# Side-chain swaps in a nanobody against a Saprospirales heme-binding protein

A surface built from helices, strands and loops poses a mixed chemical problem: a binder must cover nonpolar side chains while compensating the polar groups that it strips of water. The heme-binding protein from Saprospirales, possibly represented here by a single domain, presented such a surface to a 119-residue nanobody. All structures and binding effects were computed from models of the interface, and none was measured.

Target sequence: MKNILFLFLLILICINAGKAQETQPTFDLTLQGANQIMAAAVQYATSHHAPGAAITIVDDAGTMVLMQRMDGTFLISSEISYHKAQSAALFRFPTSKLEDNINNGRFALLSTGETSLKGGIPIVYHNNVIGAIGVSGAATADQDVEIATAGLTAAFLNEQ

Starting nanobody: QVQLVESGGGLVQPGGSLRLSCAASGSISNFLVIGWYRQAPGEQRESVASMTSGGSTNYADSVKGRFTISRDNAKNTVALQMNSLKPEDTAVYYCHARRESNWRLREYWGQGTQVTVSS

A model of the two together, with the target as the first chain:
Amino acid sequence: MKNILFLFLLILICINAGKAQETQPTFDLTLQGANQIMAAAVQYATSHHAPGAAITIVDDAGTMVLMQRMDGTFLISSEISYHKAQSAALFRFPTSKLEDNINNGRFALLSTGETSLKGGIPIVYHNNVIGAIGVSGAATADQDVEIATAGLTAAFLNEQ
Amino acid sequence: QVQLVESGGGLVQPGGSLRLSCAASGSISNFLVIGWYRQAPGEQRESVASMTSGGSTNYADSVKGRFTISRDNAKNTVALQMNSLKPEDTAVYYCHARRESNWRLREYWGQGTQVTVSS
Repeated sequence: MKNILFLFLLILICINAGKAQETQPTFDLTLQGANQIMAAAVQYATSHHAPGAAITIVDDAGTMVLMQRMDGTFLISSEISYHKAQSAALFRFPTSKLEDNINNGRFALLSTGETSLKGGIPIVYHNNVIGAIGVSGAATADQDVEIATAGLTAAFLNEQ
Repeated sequence: QVQLVESGGGLVQPGGSLRLSCAASGSISNFLVIGWYRQAPGEQRESVASMTSGGSTNYADSVKGRFTISRDNAKNTVALQMNSLKPEDTAVYYCHARRESNWRLREYWGQGTQVTVSS
């Protein structure tokens, strides 16, 4: 009797897992959503006295939606923030994970050609990556992450 | 894998206070963002307060100065202190978090706790 119940449970799991769909609806990050995230990130950087910040928001394909560089920010930071955002969007996880893996000896990640520096974080809505934020030029790589994460406190003030 | 359980809701008179608590089944120091949403009947769910692992906070304009989000890493909880409550604060309050799990960034929702502000 226990073996029969176990087989029924396995069958139910397999049946539910076996359904495939040819398409699925997605969510697109709007400029309004990007502006809200940007404003929160800039406000955090300002209120925490970051020496600078370049902040880039991309869509889920890694294409630029919005970028702001605060005055006094180290000039390469605009490009680096964009590349951090792209990597987070395309890998669908924070670039801190890429950096940590490289620091722990997985040097093969360098061969992907993607930026593996901390400061890129996916923007998630209903468990879908719909974009990413990248930050560079703060006092430390950890502050880059803090600024990026603070921006995410303003993603999605209204849930549809 | 992660479960969020809200508590502390109830009925309170206008001008009163409540403290909501969200207990997490995993460490809250590993969450990127954790916080509170609310939904009144017939309305969209709206963000109320949120906090990053680094302590940055964001509040809805309608609750600034009245609500305070805090966390206790030792108890693995996030709290929302709600003061000077108004009838328009009546809603179901949901704990919400974003966390990395299995190399993916995921959202988690609690089941909600009712807050009613009424004479």

Residues were numbered sequentially along each chain, without an antibody numbering scheme. A script chose the swaps, and each trial was compared with the parent sequence, the best design up to that point. The starting nanobody could not be placed reliably on the target.

## Trial 1: S50D

Variant S50D showed a predicted loss in affinity and was dropped. The swap put a negative charge in place of a small hydroxyl group in CDR2. Neither version settled into a dependable pose, so no contact could explain the difference.

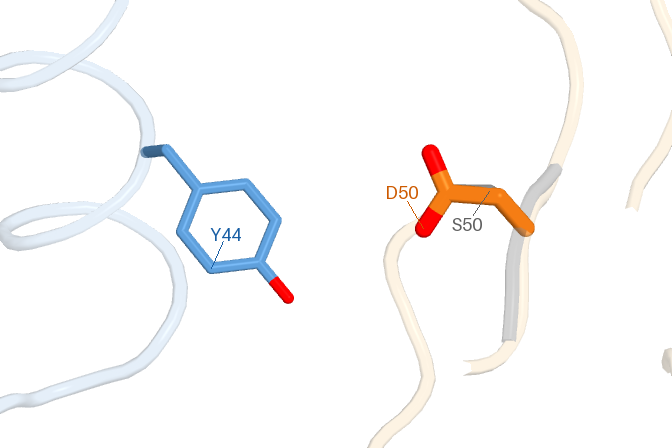
S50D near target Y44, with the old binder laid onto the new pose and, as in all close-ups, the old side chain gray, the new one orange and target residues blue. The close-ups each come from a single predicted structure, whose polar contacts are dashed; the text counts only contacts that most of the models share.

## Trial 2: N102G

N102G was predicted to stabilize the complex greatly, and the variant became the parent sequence. With asparagine at this CDR3 position the binding mode had been unresolved; with glycine, the backbone hydrogen-bonded to target K97. Glycine permits backbone angles that are costly for other residues, which may have let the loop fit against the target helix.

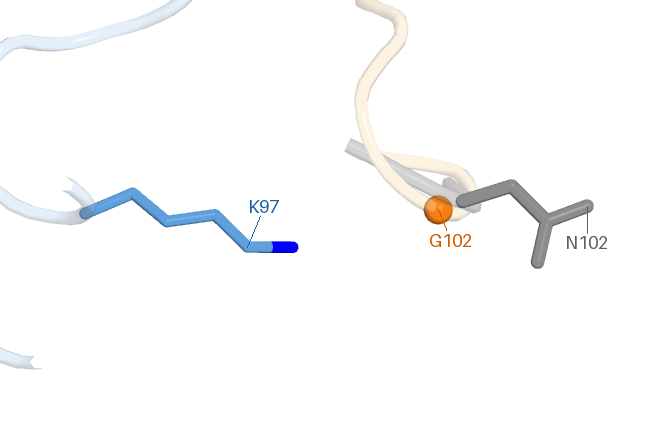
N102G beside target K97.

## Trial 3: L32Y and S50G

With L32Y and S50G, the parent sequence remained by far the better predicted binder. L32 in CDR1 had grazed target I121 and T149, while S50 had hydrogen-bonded to the backbone of target T153. The variant had no reliable pose. Either crowding by tyrosine or removal of the serine hydroxyl could have been responsible.

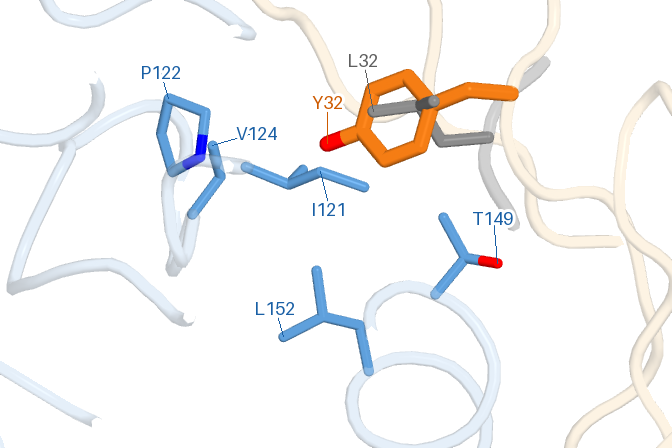
L32Y with target I121, P122, V124, T149 and L152.

## Trial 4: N30K and N58L

The N30K and N58L variant gained predicted affinity, and both swaps were carried forward. Position 30 in CDR1 made no lasting target contact before or after. In CDR2, N58 had both packed against and hydrogen-bonded to target T153; leucine gave up the bond but extended the packing to target A154. Covering this methyl-bearing patch with a nonpolar side chain plausibly helped, although the trial did not separate the swaps.

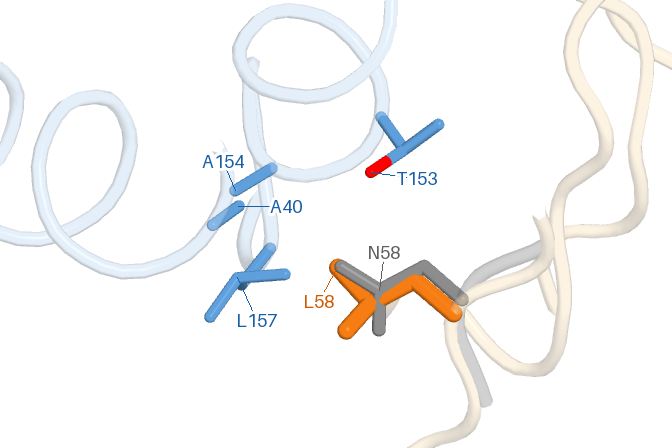
N58L with target A40, T153, A154 and L157.

## Trial 5: T52S

T52S stabilized the modelled complex and entered the parent sequence. This CDR2 position rested against target T149 with either residue, but binder S56 now also packed against target A150. Removing the threonine methyl group may have allowed the loop to lie closer to the helix.

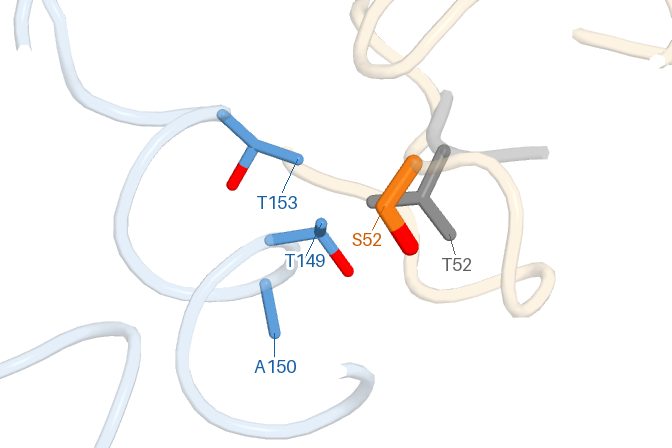
T52S with target T149, A150 and T153.

## Trial 6: R98Y and R99A

After R98Y and R99A, both in CDR3, the parent sequence was still expected to bind better. R98 had hydrogen-bonded to the backbone of target L152 and A155. Tyrosine instead bonded to the backbone of target V124 and packed against V124 and F156, while binder E107 lost its packing on target V124 and Y125. Position 99 had no persistent contact in either form. Arginine can donate hydrogen bonds in several directions, and the ring may have been a poor substitute.

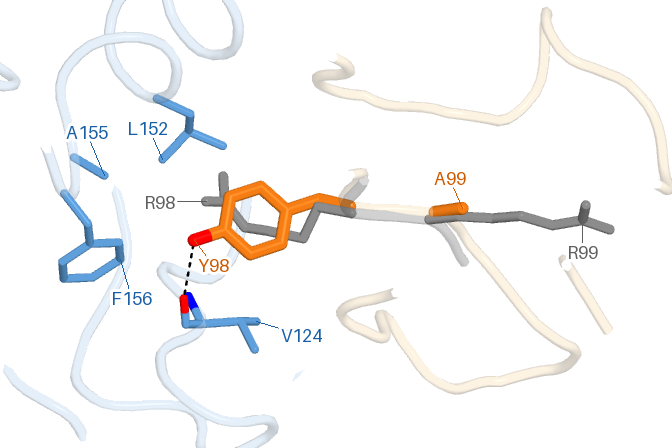
R98Y and R99A with target V124, L152, A155 and F156.

## Trial 7: S52D

Variant S52D suffered a large loss in computed affinity and was discarded. Aspartate kept the packing on target T149 and added hydrogen bonds to that residue and to the backbone of A150. Binder L105 also reached target P94, but binder S56 lost its contact with target A150. The cost of partly burying a carboxylate probably outweighed the new bonds, consistent with a position that suited a small, neutral residue.

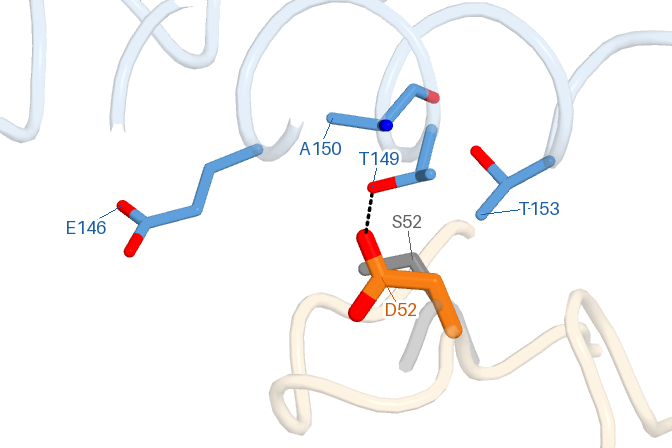
S52D with target E146, T149, A150 and T153.

## Trial 8: E100W and G102D

Together, the CDR3 swaps E100W and G102D strongly destabilized the predicted complex and were not kept. E100 had only brushed target P94, S96 and K97, whereas tryptophan packed against target F93 and P94. Aspartate at 102, however, lost the glycine's backbone bond to target K97 and held no other contact. A need for glycine would fit trial 2, but the tryptophan could also have contributed.

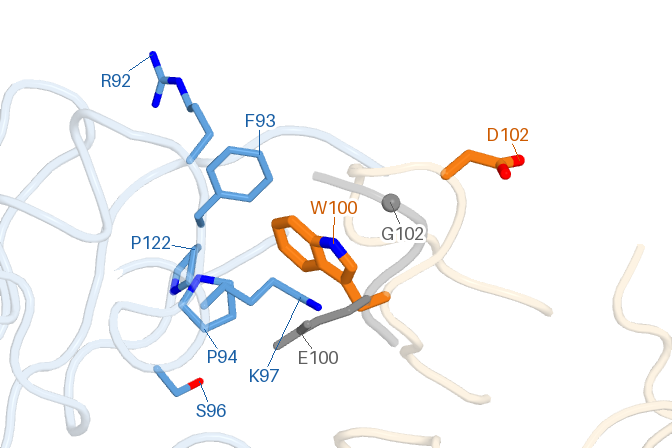
E100W and G102D with target R92, F93, P94, S96, K97 and P122.

## Trial 9: L58A and R98H

With L58A and R98H, the parent sequence stayed far ahead in predicted binding. Alanine still touched target T153 but no longer reached A154. Histidine lost the arginine's bonds to the backbone of target L152 and A155 and merely skimmed V124. In the binder framework, Y37 lost its bond to the backbone of target F156 and its packing on E159, and R45 lost its backbone pairing with target E159. The shorter side chains together appeared to loosen the hold on the target's C-terminal segment.

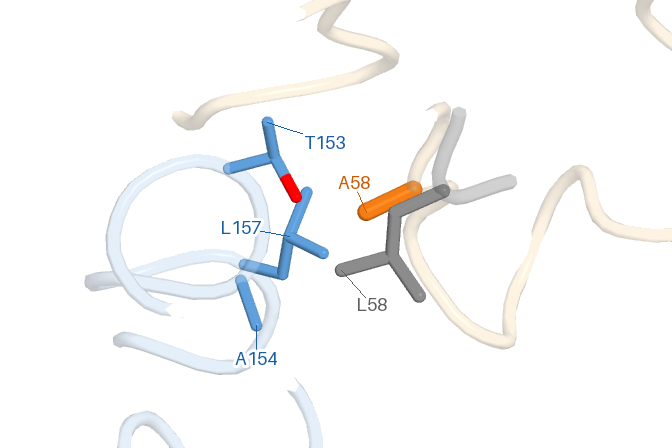
L58A with target T153, A154 and L157.

## Trial 10: V33W

Variant V33W showed a steep fall in predicted affinity and was set aside. The CDR1 valine had packed against target L152, and with tryptophan no dependable pose emerged. The indole was probably too large for the space beside the helix.

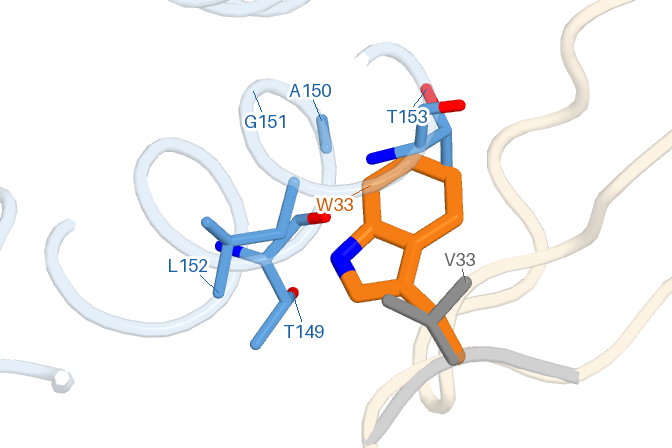
V33W with target T149, A150, G151, L152 and T153, the variant laid onto the earlier design's pose.

## Trial 11: I34M

I34M left the predicted stability of the complex essentially unchanged, and the parent sequence was retained. Neither residue at this CDR1 position held a contact with the target, which may explain why an exchange between similar nonpolar side chains mattered little.

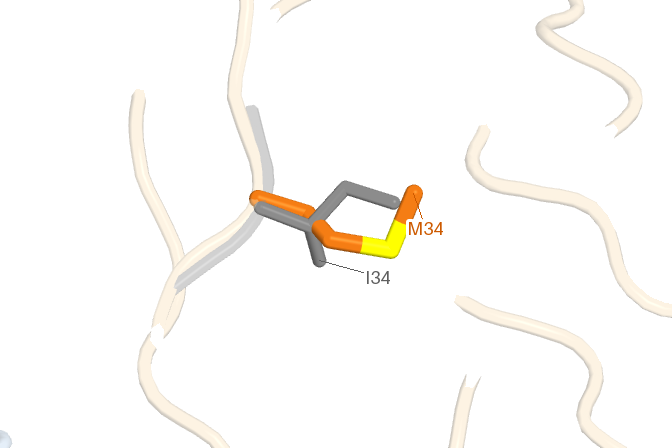
I34M, with no target residue close enough to be drawn.

## Trial 12: L58Y and L105W

Against L58Y and L105W, the parent sequence remained much the stronger binder in the models. Tyrosine kept target T153 but exchanged A154 for L157. In CDR3, tryptophan kept target V124 but exchanged P122 for I121. Binder E100 gained a salt bridge to target K97, yet S50 lost its packing on target T153, R98 its bond to the backbone of target A155, and E107 its packing on target Y125. These scattered losses suggested that one or both rings had shifted the binder.

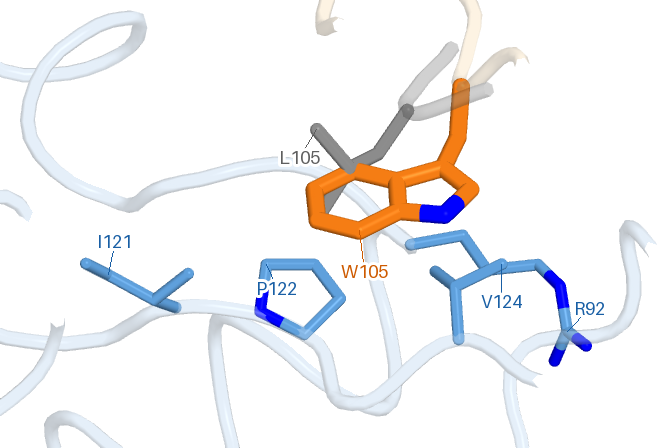
L105W with target R92, I121, P122 and V124.

## Trial 13: L58F and E107D

The L58F and E107D variant lost a great deal of predicted affinity and was rejected. L58 had covered target T153 and A154. E107 in CDR3 had packed against target V124 and Y125 and hydrogen-bonded to the backbone of H126 and N127, with its own backbone also bonding to N127, despite the like charge of target E159 nearby. The variant could not be placed with confidence. The shorter aspartate may have fallen short of the loop, or phenylalanine may have crowded the helix.

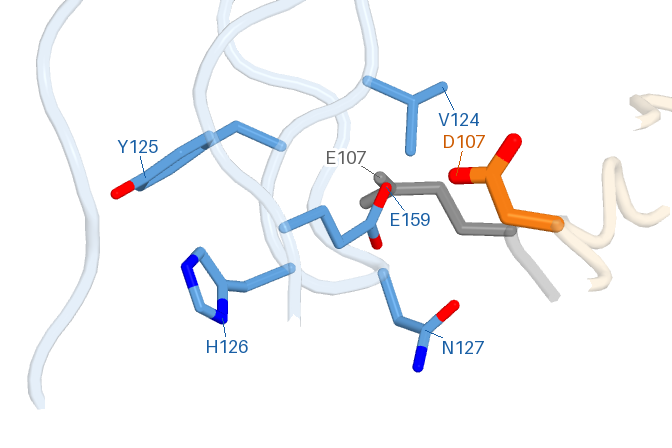
E107D with target V124, Y125, H126, N127 and E159.

## Trial 14: S56A and R99A

S56A and R99A together stabilized the computed complex, and both joined the parent sequence. Alanine at 56 in CDR2 packed against target Y44 and A150, as serine had, and position 99 again held no contact. Binder R98 moved a hydrogen bond from the backbone of target L152 to that of V124. Removing a hydroxyl from a largely nonpolar contact may have helped, but the contacts did not show which swap was responsible.

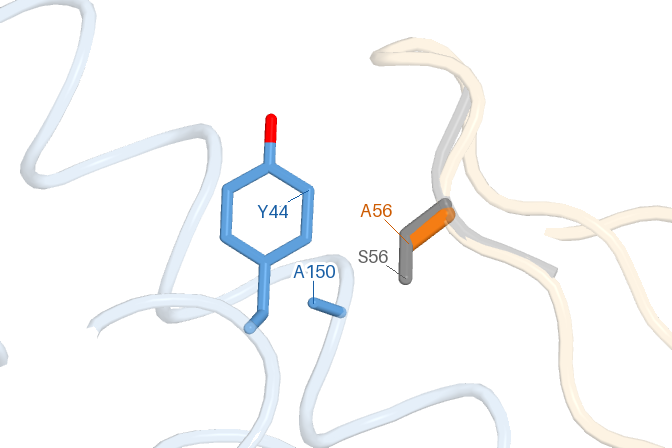
S56A with target Y44 and A150.

## Trial 15: G55D and R98Y

With G55D and R98Y, the parent sequence was again the better predicted binder. Position 55 in CDR2 formed no stable contact as either residue. Tyrosine at 98 kept the bond to the backbone of target V124 and packed against that residue, but lost the bond to target A155. The parallel with trial 6 pointed toward the loss of arginine, although R98Y was never tried alone.

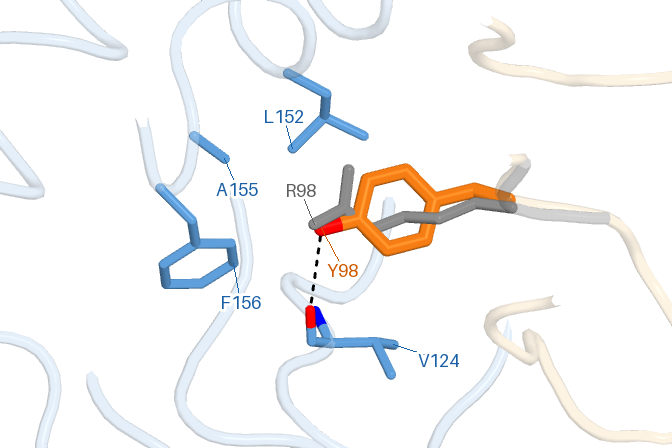
R98Y with target V124, L152, A155 and F156.

## The resulting design

The best design came from trial 14 and carried N30K, T52S, S56A, N58L, R99A and N102G. It was predicted to bind far better than the starting nanobody, and its interface was modelled with confidence.

Final nanobody: QVQLVESGGGLVQPGGSLRLSCAASGSISKFLVIGWYRQAPGEQRESVASMSSGGATLYADSVKGRFTISRDNAKNTVALQMNSLKPEDTAVYYCHARAESGWRLREYWGQGTQVTVSS

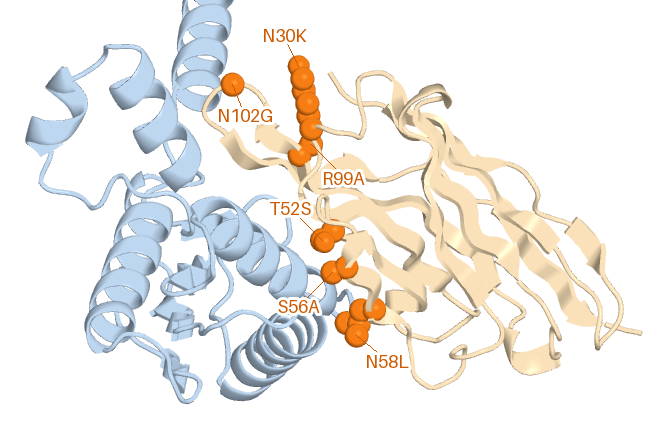
The whole final complex, with the target pale blue, the binder pale orange and side chains that differ from the start as orange spheres.

## What the predictions favored at this site

Along the target helix from T149 to A154, the predictions favored compact, uncharged binder residues: L32 and V33 for packing, serine at 50 for a backbone hydrogen bond, serine at 52, and alanine and leucine at 56 and 58. Every variant with alanine or an aromatic ring at 58 fared much worse, though always alongside another swap.

In CDR3, they favored glycine at 102, next to the W103 that covered target F93, K97, L98 and N101, and leucine at 105 against target P122 and V124. The long polar side chains of R98 and E107 reached target backbone groups and appeared worth preserving. Binder framework residues Y37, R45, S47 and W109 completed the interface along the target segment from F156 to E159.

The models argued against aspartate at binder positions 50 and 52, tryptophan at 33 and, less directly, replacement of R98 or shortening of E107. An added hydrogen bond, salt bridge or aromatic contact did not ensure a predicted gain when existing contacts were lost with it.